Student: The target is a PucR C-terminal helix-turn-helix domain-containing protein from Nocardioides: MRHVAVSDPRGSIAYSDLGVERILALDDNVGEVERLIDDWLGELLSYDDGHGTDLVPTLATYLDLGGRYDDTARELSVHRNTLRYRFGRIAEISDHDLADVDTRLNLHLALRAWRFRRAPRR

The starting design is a 78-residue minibinder: QEEEEEEEEEEEEEEEEQKKLRKIYEPVLKKALKKLDAAEEEAAEGEDSEVVFITFIAIMAEAKEELKKAKEKLRKKQ

Co-folded model of the target and the binder:
């Protein structure tokens, strides 16, 4: 037996009455994820949109490939100098230091949240 | 010529620092991504995406704390 609580009418009624799932959503969890995305990627996203550039996809590919320049340049079909320029622009526009591991973690998680947010499963 | 040698030394130091930081970063990231992948697979089965966002919040907070502790341990070792 899996120790899962069997249907306790009082427990079920309490959860239904309180709307636990709504309370968790109203605890602004979706807003927290959107703020993460905006805080870490918003400036880059706006720049890409306004200038027709590919800084966010470049950053995403770089992080997905484990932070390896050569693999990223190969995947994107760009010269290494173009990639170096793009990372310089990313650092300037976002004011983030890509050598900082806290920054890398936050950017990677924000990119994962951003990709999921855009998924068509609404 | 001297400027070229300085640039090469700076690049080598950054590569070594990156490698050291990557050793701290990659385990934390790999653990977090595994949990996110599992949550996203459940959402793809028709689950409410809000549950995945709640899971993202928890995973992000855990990963940030783990990274902070790992950096503190590394600094104390030096």

Where do they meet?

Tutor: The binder's two helices lie on a mostly helical site. There the target offers hydrophobic side chains, including Val30, Val33, Leu36, Val101, Leu105, Leu109 and Phe116, among charged ones such as Asp102, Arg104 and Arg112. All the structures and binding effects we discuss are computed, not measured.

Student: Binder Arg22 sits near the like charge of target Arg104, and binder Leu67 packs against target Val101, Asp102 and Leu105. Does R22T+L67Y sacrifice binding strength?

Tutor: No, predicted strength is preserved. Thr22 grazes target Val101, while Tyr67 keeps the leucine's partners and hydrogen-bonds to Asp102. The pose shifts without a net benefit, so the starting sequence remains our working design.

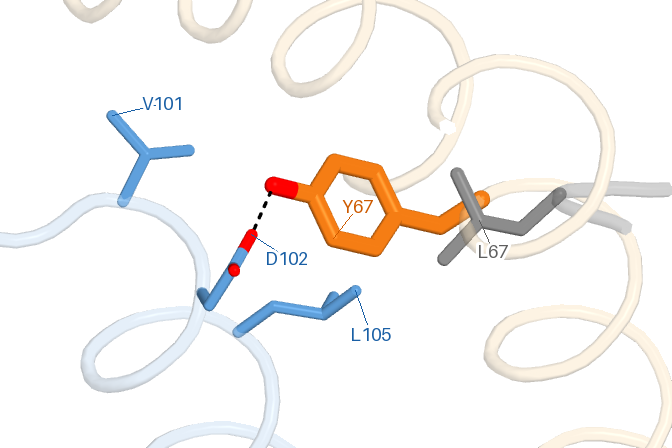
L67Y beside target Val101, Asp102 and Leu105, with the old side chain gray, the new one orange and target residues blue. The close-ups each come from a single predicted structure, whose polar contacts are dashed; a bond that most other predictions lack is treated as absent in the text.

Student: Binder Phe56, in the second helix, rests on target Arg112 and Ala113. Would ordering R22M+F56K give me a better binder?

Tutor: No, a worse one is predicted, with no reliable placement on the target. Lysine beside target Arg112 may be unwelcome, but either mutation could be responsible.

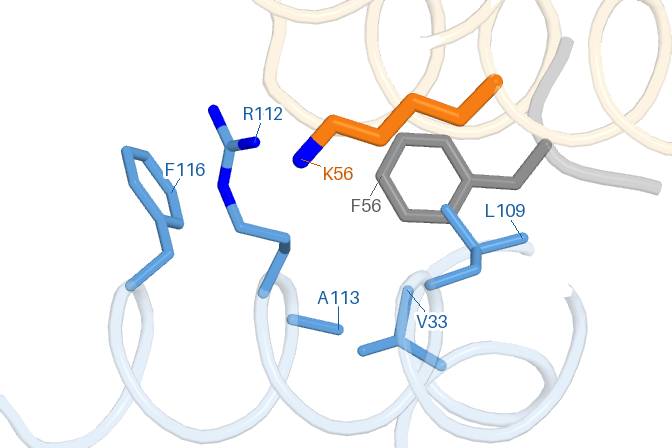
F56K with target Leu109, Arg112, Ala113 and Phe116.

Student: Is R22E alone, replacing that first-helix arginine near target Arg104, expected to keep, gain or lose binding?

Tutor: It is likely to gain. Glu22 forms a salt bridge with Arg104, apparently turning repulsion into attraction. This becomes the working design.

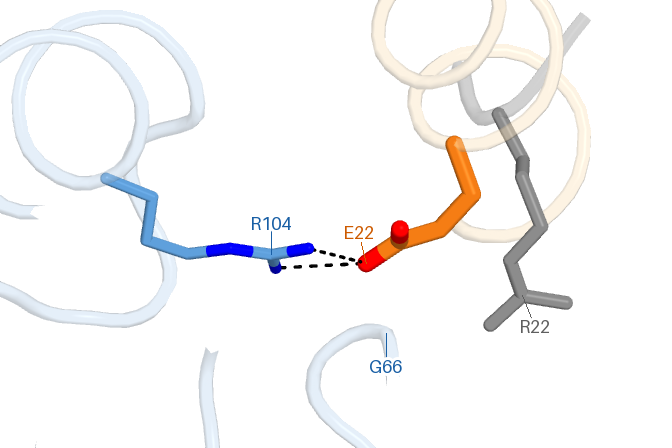
R22E with target Gly66 and Arg104.

Student: Binder Glu50 now has no steady contact, and Phe53 packs against target Val30, Val33 and Phe116. Does E50Y+F53L cost strength?

Tutor: No, predicted strength improves. Tyr50 covers target Val30, while Leu53 keeps Val33 and Phe116. Sharing this hydrophobic patch may give a better fit, though neither mutation can take the credit alone. Both are carried forward.

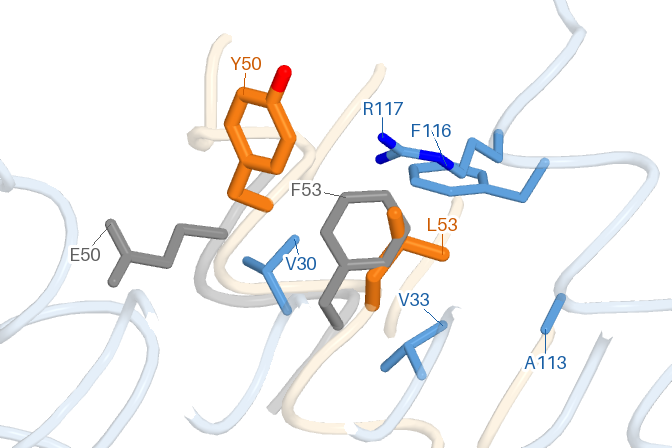
E50Y+F53L with target Val30, Val33 and Phe116.

Student: Binder Ala63 lies against target Leu105. Would A63E give me a better binder?

Tutor: No, a far worse one is predicted, and it finds no convincing pose. A larger, charged side chain probably cannot be buried against that leucine.

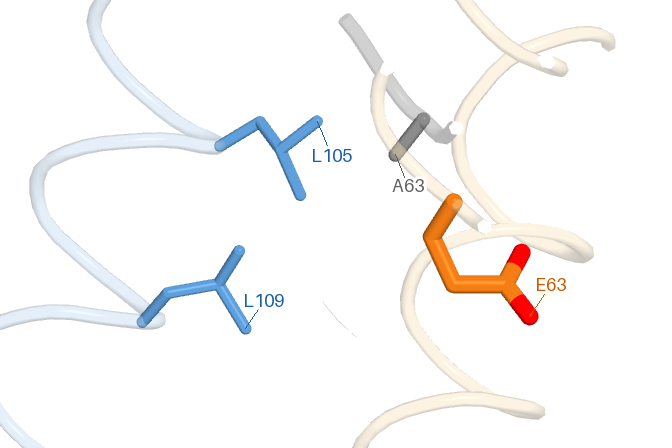
A63E with target Leu105 and Leu109.

Student: Binder Gln18 hydrogen-bonds to the backbone of target Ala99, and Met60 contacts target Leu36 and Leu109. What is expected of Q18I+M60W?

Tutor: It is likely to lose binding. Ile18 makes no lasting contact. Trp60 adds target Ala110 and a hydrogen bond to Asn106, but binder Ala43 leaves target Phe116. The missing backbone bond or the ring's bulk could outweigh the additions.

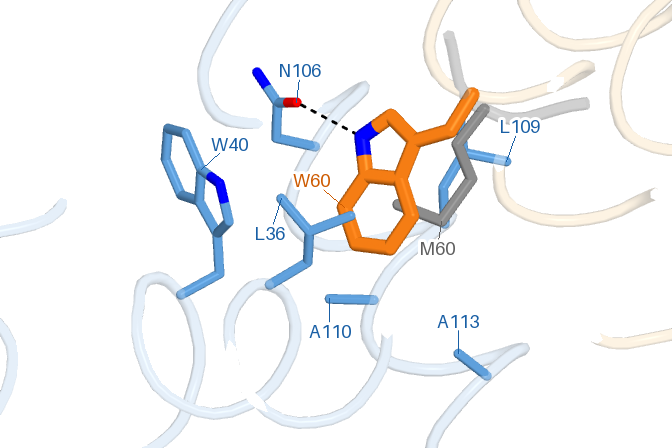
M60W with target Leu36, Asn106, Leu109 and Ala110.

Student: Binder Asp48, in the loop, has no steady partner. Does D48E sacrifice strength?

Tutor: No, predicted strength holds. Glu48 keeps the charge and is equally unengaged, so we retain the working design.

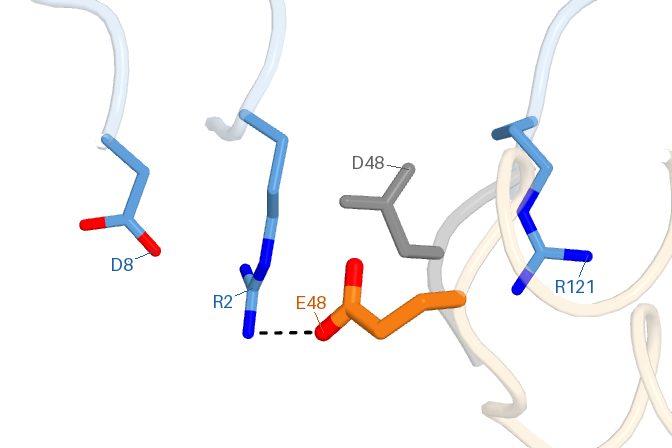
D48E with target Arg2, Asp8 and Arg121.

Student: Binder Tyr25 lies across target Val101, Arg104 and Leu105, and Tyr50 touches target Val30. Would Y25W+Y50N be worth ordering?

Tutor: No, it is predicted to be much worse. Asn50 still reaches Val30, but Trp25 loses Leu105. The pose moves, breaking binder Glu22's salt bridge and Leu33's contact with target His108. Tryptophan may fit poorly, although Asn50 could contribute.

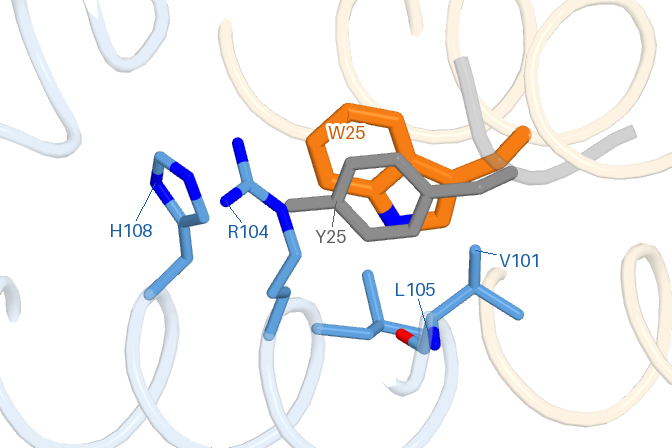
Y25W with target Val101, Arg104, Leu105 and His108.

Student: Binder Ala43 touches target Phe116. Should A43S keep, gain or lose binding?

Tutor: It is likely to keep it. Serine makes the same contact, presumably because it is nearly as small. The working design stands.

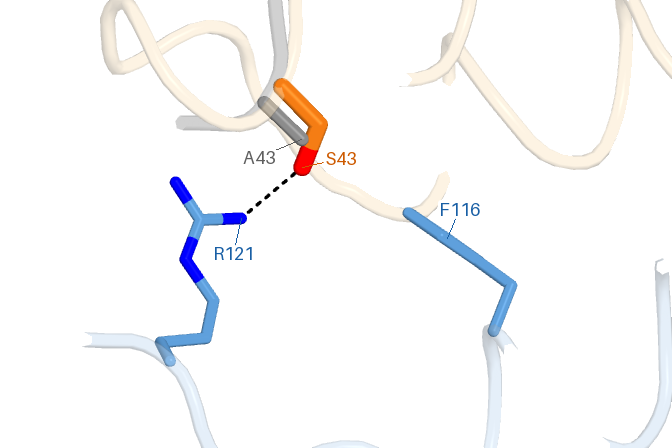
A43S with target Phe116 and Arg121.

Student: Back to binder Met60, against target Leu36 and Leu109. Does M60I sacrifice strength?

Tutor: No, computed strength improves. Ile60 has the same partners, so the contacts alone don't explain it; perhaps the stiffer, branched side chain fits more snugly. It joins the working design.

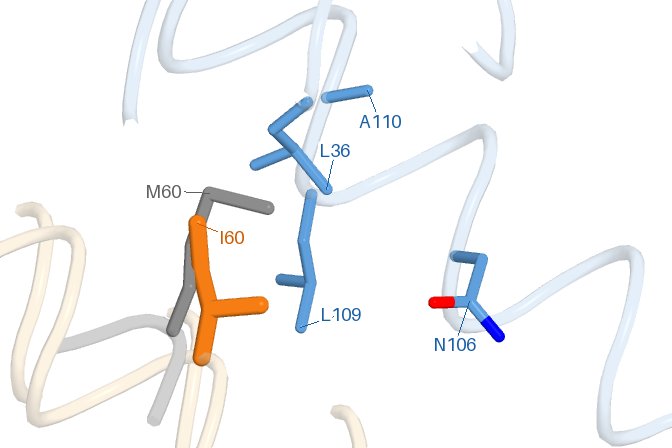
M60I with target Leu36, Asn106, Leu109 and Ala110.

Student: Binder Leu33 contacts target His108 and Arg112, Phe56 contacts target Arg112, Ala113 and Phe116, and Ile57 contacts target Glu32 and Val33. Would L33M+F56E+I57V give me a better binder?

Tutor: No, a far worse one is predicted. Met33 trades target Arg112 for Asp64, Glu56 only brushes the surface, and Val57 moves to target Ile23, Leu24 and Leu109. Both variants that put a charge at 56 fare badly, suggesting the ring matters, but neither isolates it.

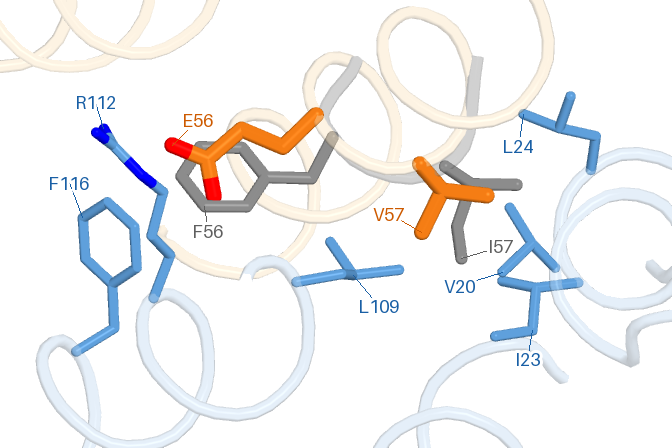
F56E and I57V with target Ile23, Leu24, Leu109, Arg112 and Phe116.

Student: Binder Ser49 sits against target Phe116. What is the expectation for S49Y?

Tutor: It is likely to lose a great deal of binding. Tyr49 adds target Arg117, but the pose shifts, separating binder Ala32 from target Leu109 and binder Leu33 from target Arg112. In this setting, accommodating the ring seems to disturb packing elsewhere.

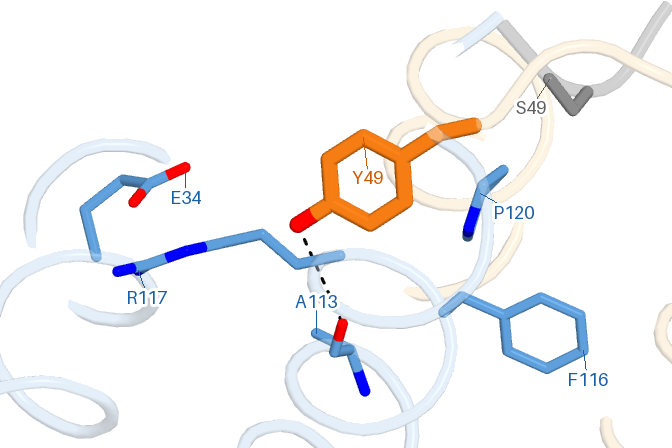
S49Y with target Ala113, Phe116 and Arg117.

Student: Binder Ile60 packs on target Leu36 and Leu109. Does I60L give up strength?

Tutor: Yes, predicted strength drops. Leucine keeps both partners, yet binder Leu21, Leu29 and Ala32 lose target Val101, Leu105 and Leu109, respectively. The branching at 60 may influence how the other helix seats.

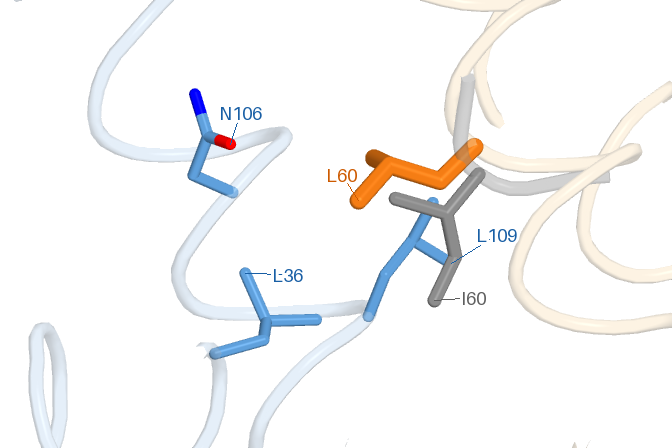
I60L with target Leu36, Asn106 and Leu109.

Student: Returning to binder Ser49 on target Phe116, would ordering S49E get me something better?

Tutor: No, an equivalent binder is predicted. Glu49 keeps Phe116, reaches target Arg121 and forms a salt bridge with Arg117, while binder Ala32 loses target Leu109. The gains and loss may cancel, and we keep serine.

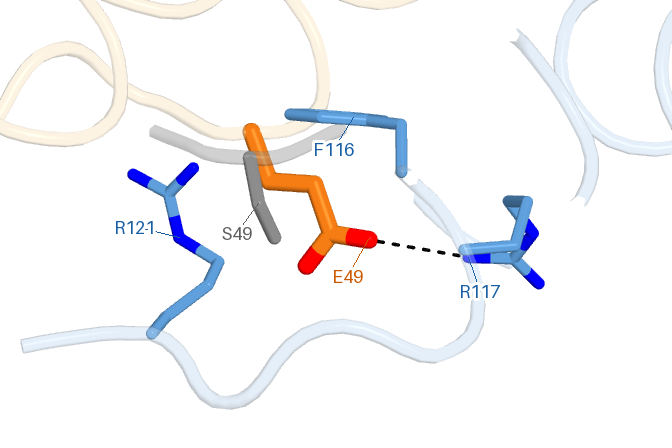
S49E with target Phe116, Arg117 and Arg121.

Student: Binder Leu33 rests on target His108 and Arg112, and Leu53 on target Val33 and Phe116. How should L33G+L53A fare?

Tutor: It is likely to lose binding heavily. Both replacements scarcely reach the target, and the pose changes. Removing the leucines probably leaves gaps, and glycine may also destabilize the helix.

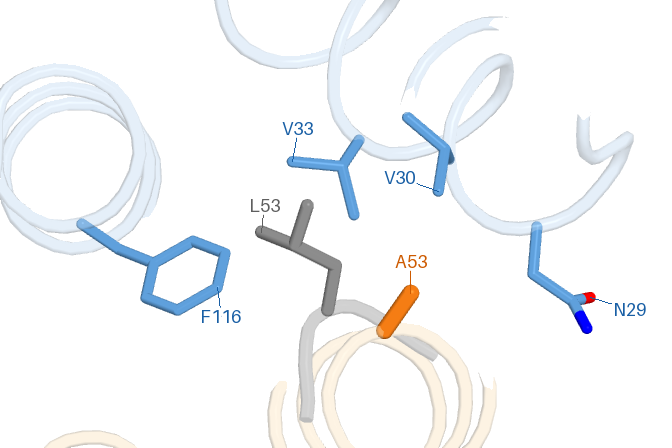
L53A with target Val30, Val33 and Phe116.

Student: Binder Lys34 has no stable contact, while Lys71 forms a salt bridge with target Asp102. Does K34R+K71E sacrifice strength?

Tutor: Yes, the predicted loss is large. Neither new residue holds the target, and in the shifted pose binder Tyr25 loses target Arg104 and Leu105. Reversing the charge opposite Asp102 is the likelier cause, though it is not isolated.

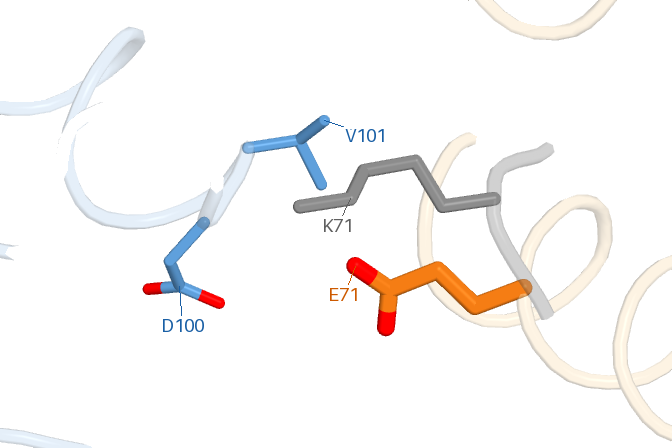
K71E with target Asp100 and Val101.

Student: Binder Lys64 lies against target Asn106. Would K64Q+K71D, which also replaces Asp102's partner, give me a better binder?

Tutor: No, a much worse one is predicted. Gln64 hydrogen-bonds to Asn106, but Asp71 is unengaged, the pose shifts and binder Glu22 loses its salt bridge. This again suggests that an acid at 71 is unsuitable.

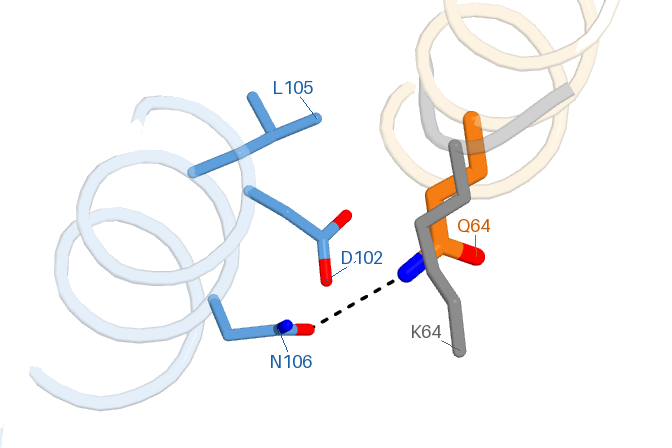
K64Q with target Asp102, Leu105 and Asn106.

Student: Binder Glu47, in the loop, has no steady partner, Ser49 touches target Phe116, and Ile54 packs against target Leu26 and Asn29. Is E47V+S49Y+I54A expected to keep, gain or lose binding?

Tutor: It is likely to gain, and becomes the working design. Val47 stays free, Tyr49 rests on Phe116, and Ala54 just grazes Asn29. Binder Tyr50 picks up target Arg121, and Leu53 picks up target Val30. Since S49Y alone fares so badly, context evidently matters: shrinking residue 54 might let the helix settle with the tyrosine, but Val47 could also contribute.

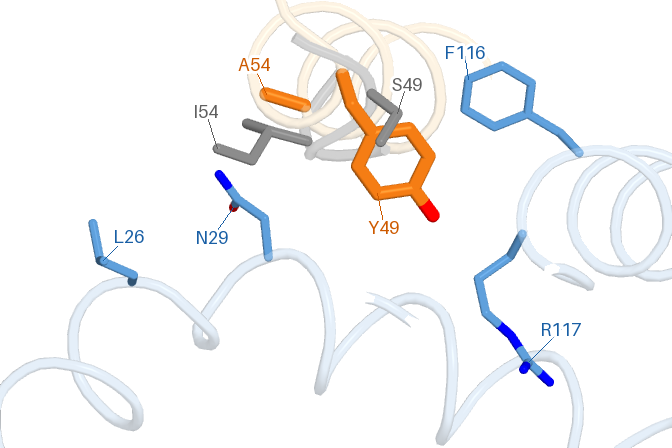
S49Y and I54A with target Leu26, Asn29, Phe116 and Arg117.

Student: Binder Tyr25 still spans target Val101, Arg104 and Leu105. Does Y25V cost strength?

Tutor: Yes, predicted strength falls sharply. Valine reaches only Val101, and binder Gln18, Leu33 and Tyr50 lose target Ala99, His108 and Arg121, respectively. Both this and the tryptophan variant lose Leu105, suggesting that tyrosine's particular shape suits the patch.

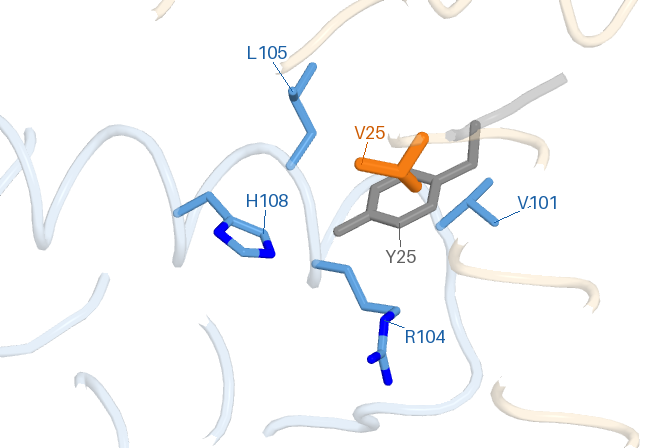
Y25V with target Val101, Arg104, Leu105 and His108.

Student: Which design comes out best overall?

Tutor: The one carrying R22E+E47V+S49Y+E50Y+F53L+I54A+M60I, predicted to bind far better than the start, with a confidently modelled interface: QEEEEEEEEEEEEEEEEQKKLEKIYEPVLKKALKKLDAAEEEAAEGVDYYVVLATFIAIIAEAKEELKKAKEKLRKKQ

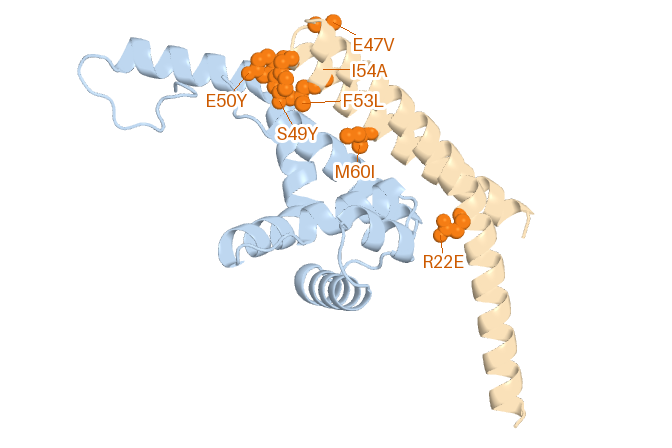
The final complex, with the target pale blue, the binder pale orange and side chains that differ from the start as orange spheres.

Student: So what does this target want from a binder?

Tutor: The predictions favor a closely fitted hydrophobic core: binder Tyr25 across target Val101, Arg104 and Leu105, isoleucine at 60 against target Leu36 and Leu109, and alanine at 63. Binder Leu33, Tyr50, Leu53, Phe56 and Ile57 extend the packing, though their evidence comes from combined mutations.

Around that core, they favor complementary charges: binder Glu22 opposite target Arg104, Lys71 opposite target Asp102, and the retained Asp37 and Glu40 beside target Arg112. Binder positions 43 and 48 tolerate conservative changes, while Tyr49 is favored only alongside Val47 and Ala54.

They argue against glutamate at 63, resizing Tyr25 and leucine at 60, and less directly against charge at 56, acids at 71 and stripping the leucines at 33 and 53. An extra contact offers little predicted benefit when it unseats the rest of the interface.